# Fitting a nanobody to a transglutaminase-like domain-containing protein

How does a binder hold a surface where charged groups, exposed backbone and greasy side chains lie close together? Charges and backbone groups need partners to replace the water they lose, while nonpolar patches need side chains of matching shape. Our target, a transglutaminase-like domain-containing protein, poses both problems, and our binder is a nanobody.

Target sequence: MRLSVRHTTNYTFTEPPVHGLQRLRLTPKSTQGQEVLDWTMRFENASQELEYEDQHSNTVTLISVQPDAKHVAVECIGTVETDDKLGVIGKHSGHLPLWCFMGQTRLTRPGPKLRAFLRDIDHSGENKLDFLHRLSDAIRDEVDYTIGSTGVGTTAEEAVERAQGVCQDHAHIFIGAAREVDIPARYVSGYLMMTDRVDQDATHAWAEAYIEELGWVGFDISNGISPDPKYIRVATGRDYRDAAPITGMSLGGQSDGMSVDVAVEQQTTEQ

Starting nanobody: QVQLQESGGGLVQPGGSLRLSCAASGTKFSKNAMGWYRQAPGKERELVASILALGPIDYAESVEGRFTISRDNVKNTLYLQMNSLKPEDTAMYYCRDLTRNSWGQGTQVTVSS

Predicted structure:
Amino acid sequence: MRLSVRHTTNYTFTEPPVHGLQRLRLTPKSTQGQEVLDWTMRFENASQELEYEDQHSNTVTLISVQPDAKHVAVECIGTVETDDKLGVIGKHSGHLPLWCFMGQTRLTRPGPKLRAFLRDIDHSGENKLDFLHRLSDAIRDEVDYTIGSTGVGTTAEEAVERAQGVCQDHAHIFIGAAREVDIPARYVSGYLMMTDRVDQDATHAWAEAYIEELGWVGFDISNGISPDPKYIRVATGRDYRDAAPITGMSLGGQSDGMSVDVAVEQQTTEQ
Amino acid sequence: QVQLQESGGGLVQPGGSLRLSCAASGTKFSKNAMGWYRQAPGKERELVASILALGPIDYAESVEGRFTISRDNVKNTLYLQMNSLKPEDTAMYYCRDLTRNSWGQGTQVTVSS
């Protein structure tokens, strides 16, 4: 399948920073089942300072905000070709060993509620894939998908306690639970194409778990499927913080007077 | 275990309509991804329409605008409304629980004058 992507992000500052830096994880990479044919970024009132690969092999674009800018715009335009791999990404690769994806983070660490939730799911069997599917189903059943119920700093434990969350929270709960039973897991940020609506924010989030015989396997907990050719993987990490599409830093000014408007324009190309 | 039973297939003239139903038993599918697939003679199974747990819908290009997928979570039933049927739509139609990777037995749709 060939997907055209147009992604525009606008930042508005209430008080422009003297120096503003933004890290962008908006550039997908070619991986098994996904080939990036072209990808360009354009900036308004900002300049690219450098591009580098982080420890998760994400492409990071560092931009600086022009002095006195009241807004910044970032536009991504590209084409990605995807193949159906039945939700399997493949063998582990990159700079970090697998055990790095077994350690809990502040956002994924289970507390009493998540541990109780996990105990109600039978994980005594030998088939890890079946366990992970049951885990995905249980999270979707117990944690209602509710837009606006949580924020980027909400932990997996808090989301379980509230029984409400969004795709980020579902992914963090899945990751925390998987790691608790010694299954490596990671967070994924990317796009999901839909034919009937554009009702998601700029990015979607899901999880991957490592199964020795299969490699990394994707789980879209919120939608109840494994990722298919309508999904584009953009960034991965231990949790949201490592994969966040945009993270900012300000010097000498107001760092948090920024509002972000995100529009995803999905264009079907000829096939 | 999910048990899926399709119904509503049959013979219809070109331009006609049919409504397929897929009744699920043994578990709730209200928060599952569900889909309709079809297999024409000598061809592989292909996706016709899907509906994800959060409601996003996908249609094959060949049926977009003519077919409508829906579900009734109270009755635990998936539907496919097929309008403006063409001879090319002739196939065995299968309900699938995408979340569980479970298939129904299929129902035959034949579009012929």

Numbering runs sequentially along each chain and follows no antibody scheme. All structures and outcomes here are computed predictions, with no laboratory measurement behind them.

The target offers helical Asp137, Arg140 and Asp141, a stretch from Ser222 to Ile225, and loop residues including Asp144, Tyr145, Met194, Asp196 and Lys230. The nanobody meets them with its binding loops, CDR1, CDR2 and CDR3. Mutations are always in the nanobody, and each mutant is built on and compared with the incumbent, the best design so far.

## Leu52Asn + Leu98Glu

The modelled interaction gets much weaker. In the incumbent, CDR2's Leu52 packs against target Asn223 and Ile225, while CDR3's Leu98 grazes Gly224 and Ile225. The mutant has no reliable pose. Polar groups plausibly make poor neighbors for an isoleucine, though either mutation could be responsible.

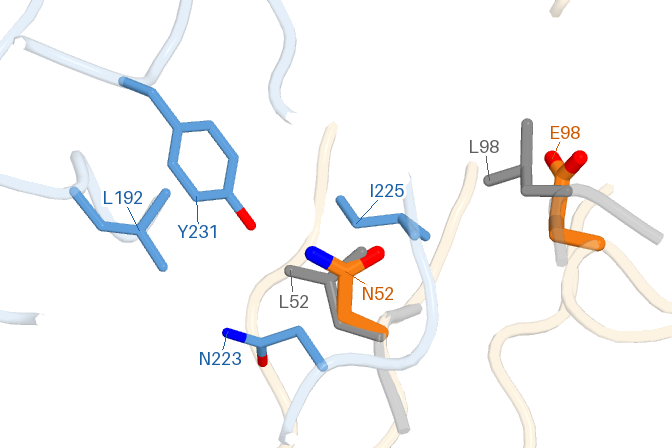
Leu52Asn + Leu98Glu near Asn223 and Ile225, with old side chains gray, new ones orange and target residues blue. Here and below, any dashes link polar atoms that lie close in one sampled model; some don't hold up in repeat predictions, and the text doesn't count them.

## Lys31Tyr + Gly55Glu

This pair greatly weakens the modelled interaction. Lys31, in CDR1, forms a salt bridge with target Asp144 and hydrogen bonds with Arg140 and Asp141. Tyrosine cannot supply that charge, and glutamate puts an acid where CDR2's Gly55 brushes target Asp196. Both costs are inferred, since the mutant cannot be placed confidently.

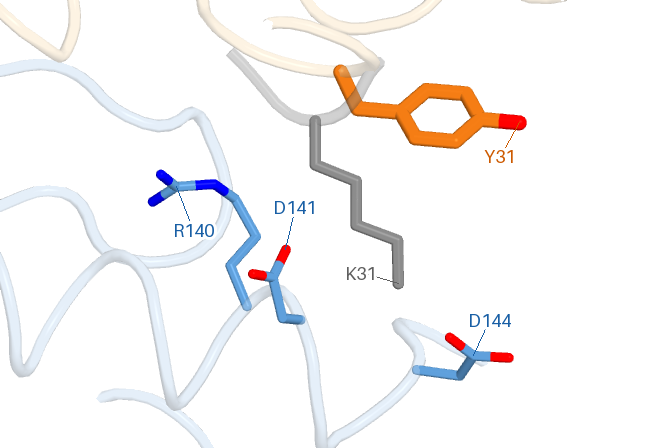
Lys31Tyr, laid onto the earlier design's pose, beside Arg140, Asp141 and Asp144.

## Leu54Pro + Pro56Asn

The modelled interaction becomes far weaker, with no dependable pose. In CDR2, Leu54 normally rests against target Tyr145, Ser222 and Asn223, and Pro56 against Met194. Proline restricts the backbone, so moving it may reshape the loop as well as remove nonpolar packing.

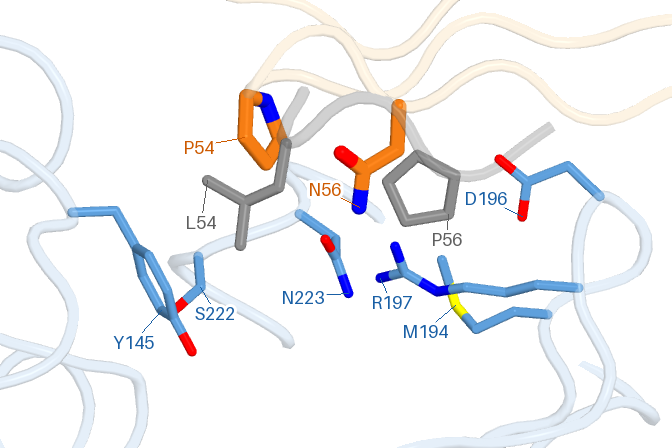
Leu54Pro + Pro56Asn with target Tyr145, Met194, Ser222 and Asn223.

## Leu52Arg + Ala53Asp

Here the modelled interaction weakens sharply. Ala53 lies against target Asn223, their backbones hydrogen bonded, and Leu52 covers Asn223 and Ile225. No convincing pose emerges for the mutant, perhaps because larger, charged side chains are hard to bury at such close quarters.

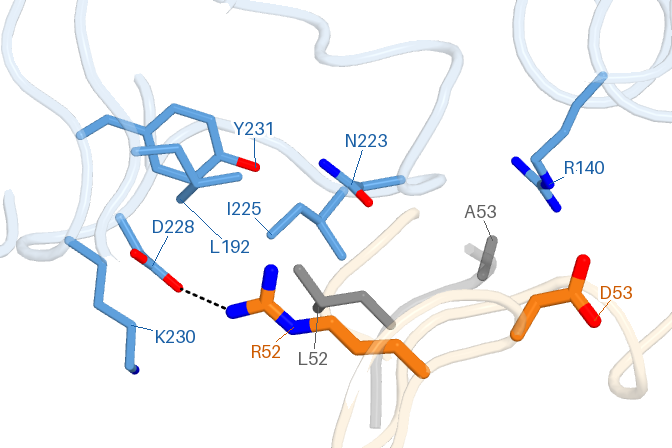
Leu52Arg + Ala53Asp around target Asn223, Ile225 and Lys230.

## Asp58Asn + Arg100Tyr

The modelled interaction is about as strong as before. In CDR2, Asn58 gives up aspartate's salt bridge to target Lys230 but still touches it, and adds hydrogen bonds to Thr195. In CDR3, Tyr100 packs against target Asp137, which arginine only grazed. Nanobody Tyr59 and Glu64 also reach Thr195, and Lys28 reaches Asp141. The gains may simply offset the lost charge pair, and the starting design remains the incumbent.

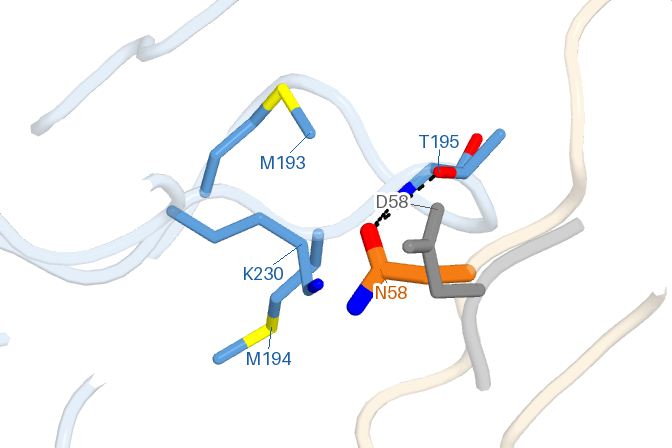
Asp58Asn beside target Thr195 and Lys230.

## Leu54Trp + Gly55Val

A much weaker modelled interaction results, without a trustworthy pose. Tryptophan is far bulkier than the leucine lying against target Tyr145, Ser222 and Asn223. Valine, near target Asp196, cannot adopt many of the backbone angles open to glycine. Either could distort CDR2.

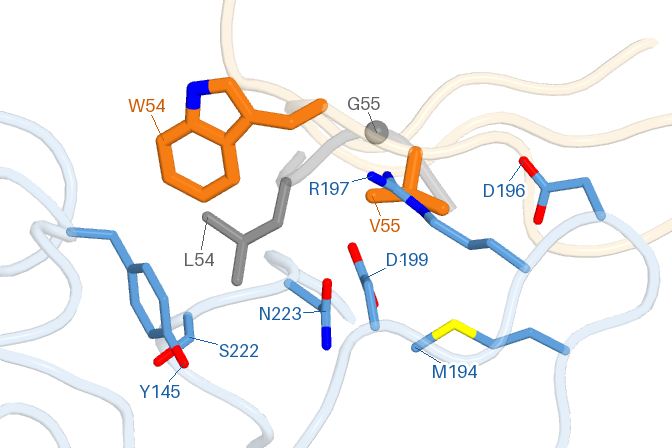
Leu54Trp + Gly55Val, laid onto the earlier design's pose, near Tyr145, Asp196 and Asn223.

## Phe29Val + Thr99Ser

The modelled interaction gets stronger. CDR3's Ser99 keeps threonine's packing and hydrogen bond to the backbone of target Gly224, and adds a hydrogen bond to Arg140. Nanobody Asn32 now also bonds to Arg140, and Arg100 forms a salt bridge with Asp141.

Dropping a methyl group may let CDR3 settle closer to the helix. Position 29 in CDR1 makes no steady target contact in either form, but could influence loop shape, so the credit stays shared. Both mutations enter the new incumbent.

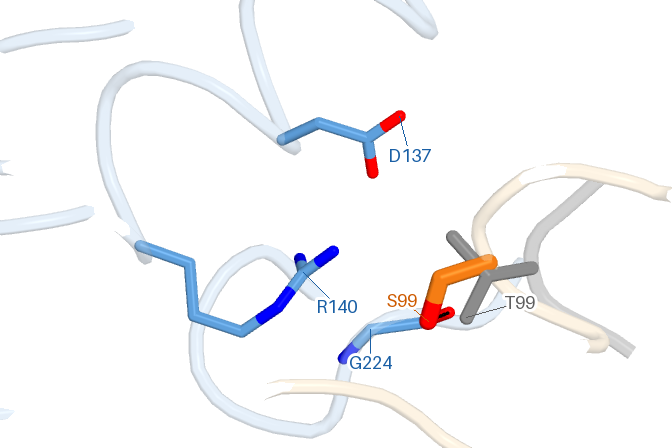
Thr99Ser among target Asp137, Arg140 and Gly224.

## Pro56Arg + Arg100Gln

The strength of the modelled interaction is essentially unchanged. Arg56 retains proline's contact with target Met194 and pairs with Asp228, but approaches the like-charged Lys230; nanobody Asp58 similarly ends up near Asp228. Gln100 still touches target Asp137 but loses arginine's salt bridges to Asp137 and Asp141. Gains and losses appear to cancel, and neither mutation is kept.

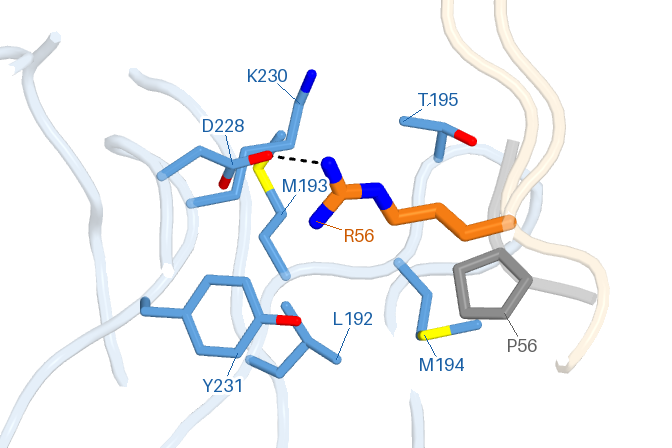
Pro56Arg near target Met194, Asp228 and Lys230.

## Leu52Phe + Leu98Met

With this pair, the modelled interaction gets weaker. Phe52 keeps leucine's contacts with target Asn223 and Ile225 and also reaches Leu192, Lys230 and Tyr231. Met98 packs against Ile225 as leucine did, and nanobody Ala33 joins it there. These contacts do not explain the decline: touching more of the target need not mean fitting it better.

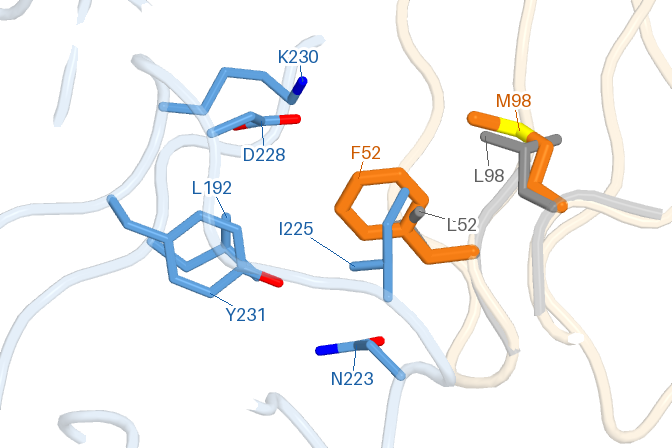
Leu52Phe + Leu98Met with target Leu192, Ile225 and Tyr231.

## Leu52Tyr + Leu98Tyr

The modelled interaction weakens considerably. Tyr52 preserves packing against target Asn223 and Ile225 and adds hydrogen bonds to Asp228 and Lys230. However, Tyr98 leaves Ile225 and merely skims Gly224. Nanobody Ser99 loses Gly224 and bonds to Asp137, while Arg100 loses its salt bridge with Asp141. The added bulk seems to displace CDR3.

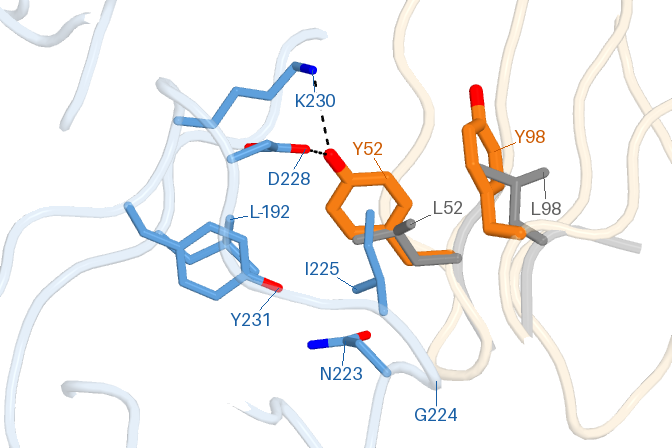
Leu52Tyr + Leu98Tyr near target Gly224, Ile225, Asp228 and Lys230.

## Ala33Lys + Leu54Phe

This mutant's modelled interaction is far weaker, and its pose is uncertain. CDR1's Ala33 lightly touches target Asn223, Gly224 and Ile225, where a long, charged lysine may find no room. Phenylalanine may also disturb Leu54's fit against Tyr145, Ser222 and Asn223, including its backbone hydrogen bond to Asn223.

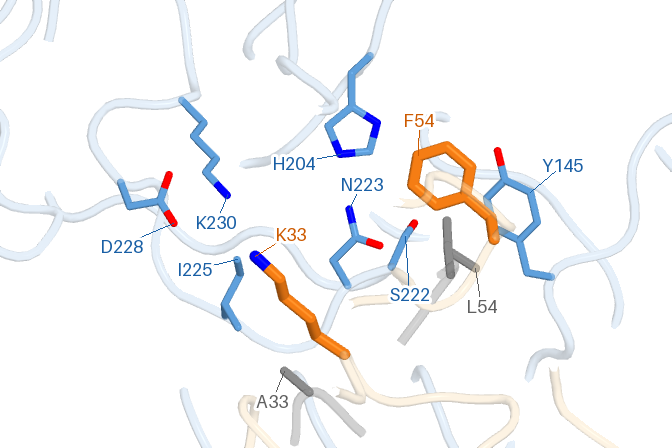
Leu54Phe + Ala33Lys near target Tyr145, Asn223 and Ile225.

## Leu54Tyr + Ser99Thr

The modelled interaction loses much of its strength. Tyr54 touches the same target residues as leucine but lacks the backbone hydrogen bond to Asn223. Restoring Thr99 keeps the Gly224 contacts and drops the bond to Arg140, and nanobody Arg100 loses its Asp141 salt bridge. New hydrogen bonds from Ile57 to target Asp196 and Asp58 to Thr195 evidently do not compensate. The ring and the restored methyl group may both contribute.

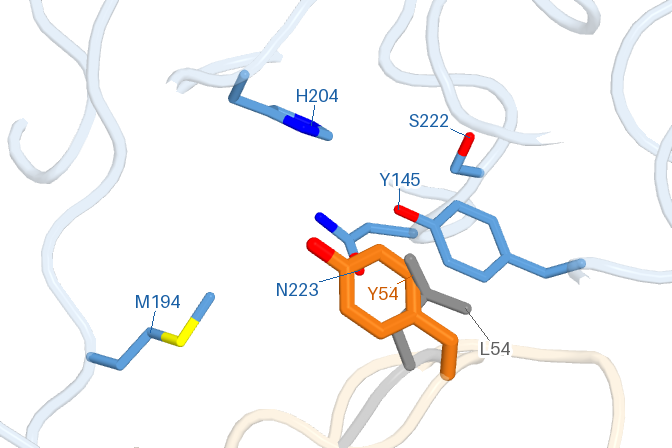
Leu54Tyr beside target Tyr145, Ser222 and Asn223.

## Pro56Ile + Leu98Ile

These mutations strengthen the modelled interaction. Ile56 packs against target Met194, as proline did. Ile98 touches target Ile225 more lightly than leucine, and Leu54's backbone hydrogen bond to Asn223 disappears. The contacts offer no clear explanation, although isoleucine is a chemically natural partner for methionine. Both mutations are carried into the new incumbent.

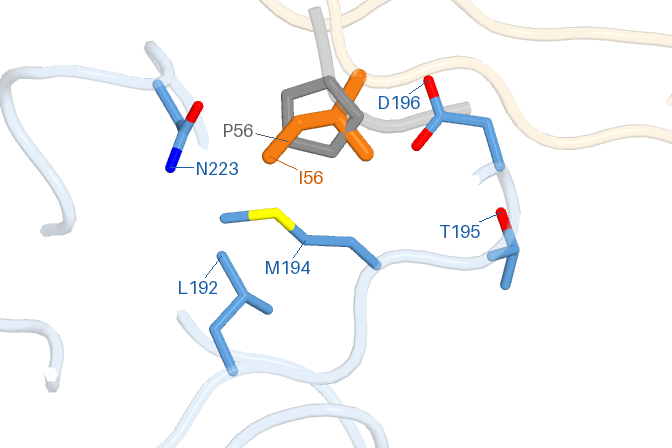
Pro56Ile near target Leu192, Met194 and Asp196.

## Ala33His + Ser99Gln

The modelled interaction gets much weaker. Both mutations enlarge small residues beside target Gly224: Ala33 grazes it and its neighbors, while Ser99 packs against it and bonds to its backbone. Crowding is a reasonable inference, but there is no reliable pose to confirm it.

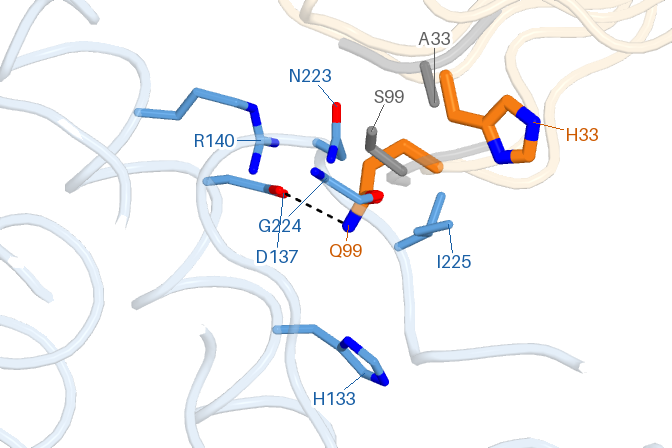
Ser99Gln + Ala33His around target Arg140, Gly224 and Ile225.

## Leu54Phe + Arg100Lys

A large weakening of the modelled interaction follows, with no settled pose. Lysine keeps the charge with which Arg100 pairs with target Asp137 and Asp141, though not its geometry. Phenylalanine replaces the leucine against Tyr145, Ser222 and Asn223. Suspicion falls mainly on position 54, since other Arg100 replacements appear in mutants that hold level.

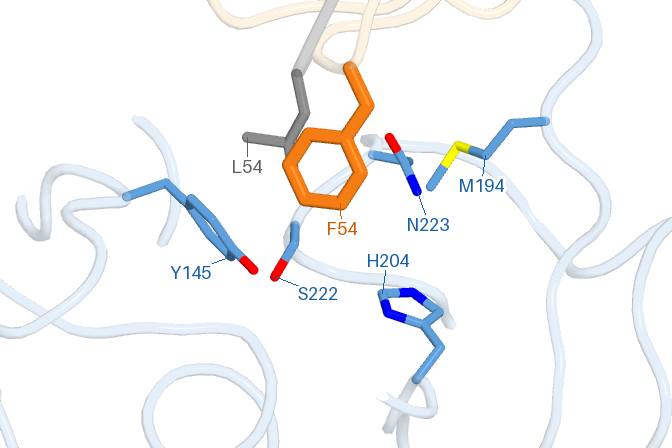
Leu54Phe with target Tyr145, Ser222 and Asn223.

## The resulting design

The best design carries Phe29Val + Pro56Ile + Leu98Ile + Thr99Ser. Its modelled interaction is far stronger than the starting design's, and its interface is predicted with confidence.

Final nanobody: QVQLQESGGGLVQPGGSLRLSCAASGTKVSKNAMGWYRQAPGKERELVASILALGIIDYAESVEGRFTISRDNVKNTLYLQMNSLKPEDTAMYYCRDISRNSWGQGTQVTVSS

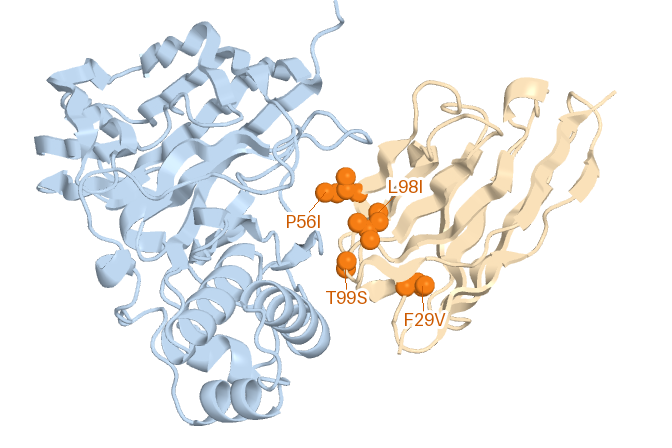
The final complex, with the target pale blue, the nanobody pale orange and side chains that differ from the start as orange spheres.

## What this target wants from a binder

The predictions favor a compact, nonpolar CDR2 core: Leu52 against target Asn223 and Ile225, Ala53 backbone-bonded to Asn223, and Leu54 against Tyr145, Ser222 and Asn223. They also favor isoleucines at 56, beside target Met194, and at 98, along with a small hydroxyl side chain at 99 facing the Gly224 backbone.

Polar contacts surround this core. Nanobody Lys31 pairs with target Asp144, Asn32 bonds to Arg140, and the Ile57 backbone bonds to Thr195 and Asp196. Asp58 pairs with target Lys230 and Arg100 with Asp137 and Asp141, although these positions appear more tolerant of change.

The predictions argue against aromatic rings at 52 and 54, polar or charged replacements at 52 and 53, proline at 54, and larger residues at 33, 55 and 99. Because every mutation is tested in a pair, these preferences are inferences, best supported at 52 and 54, where every mutant that replaces leucine has a weaker modelled interaction.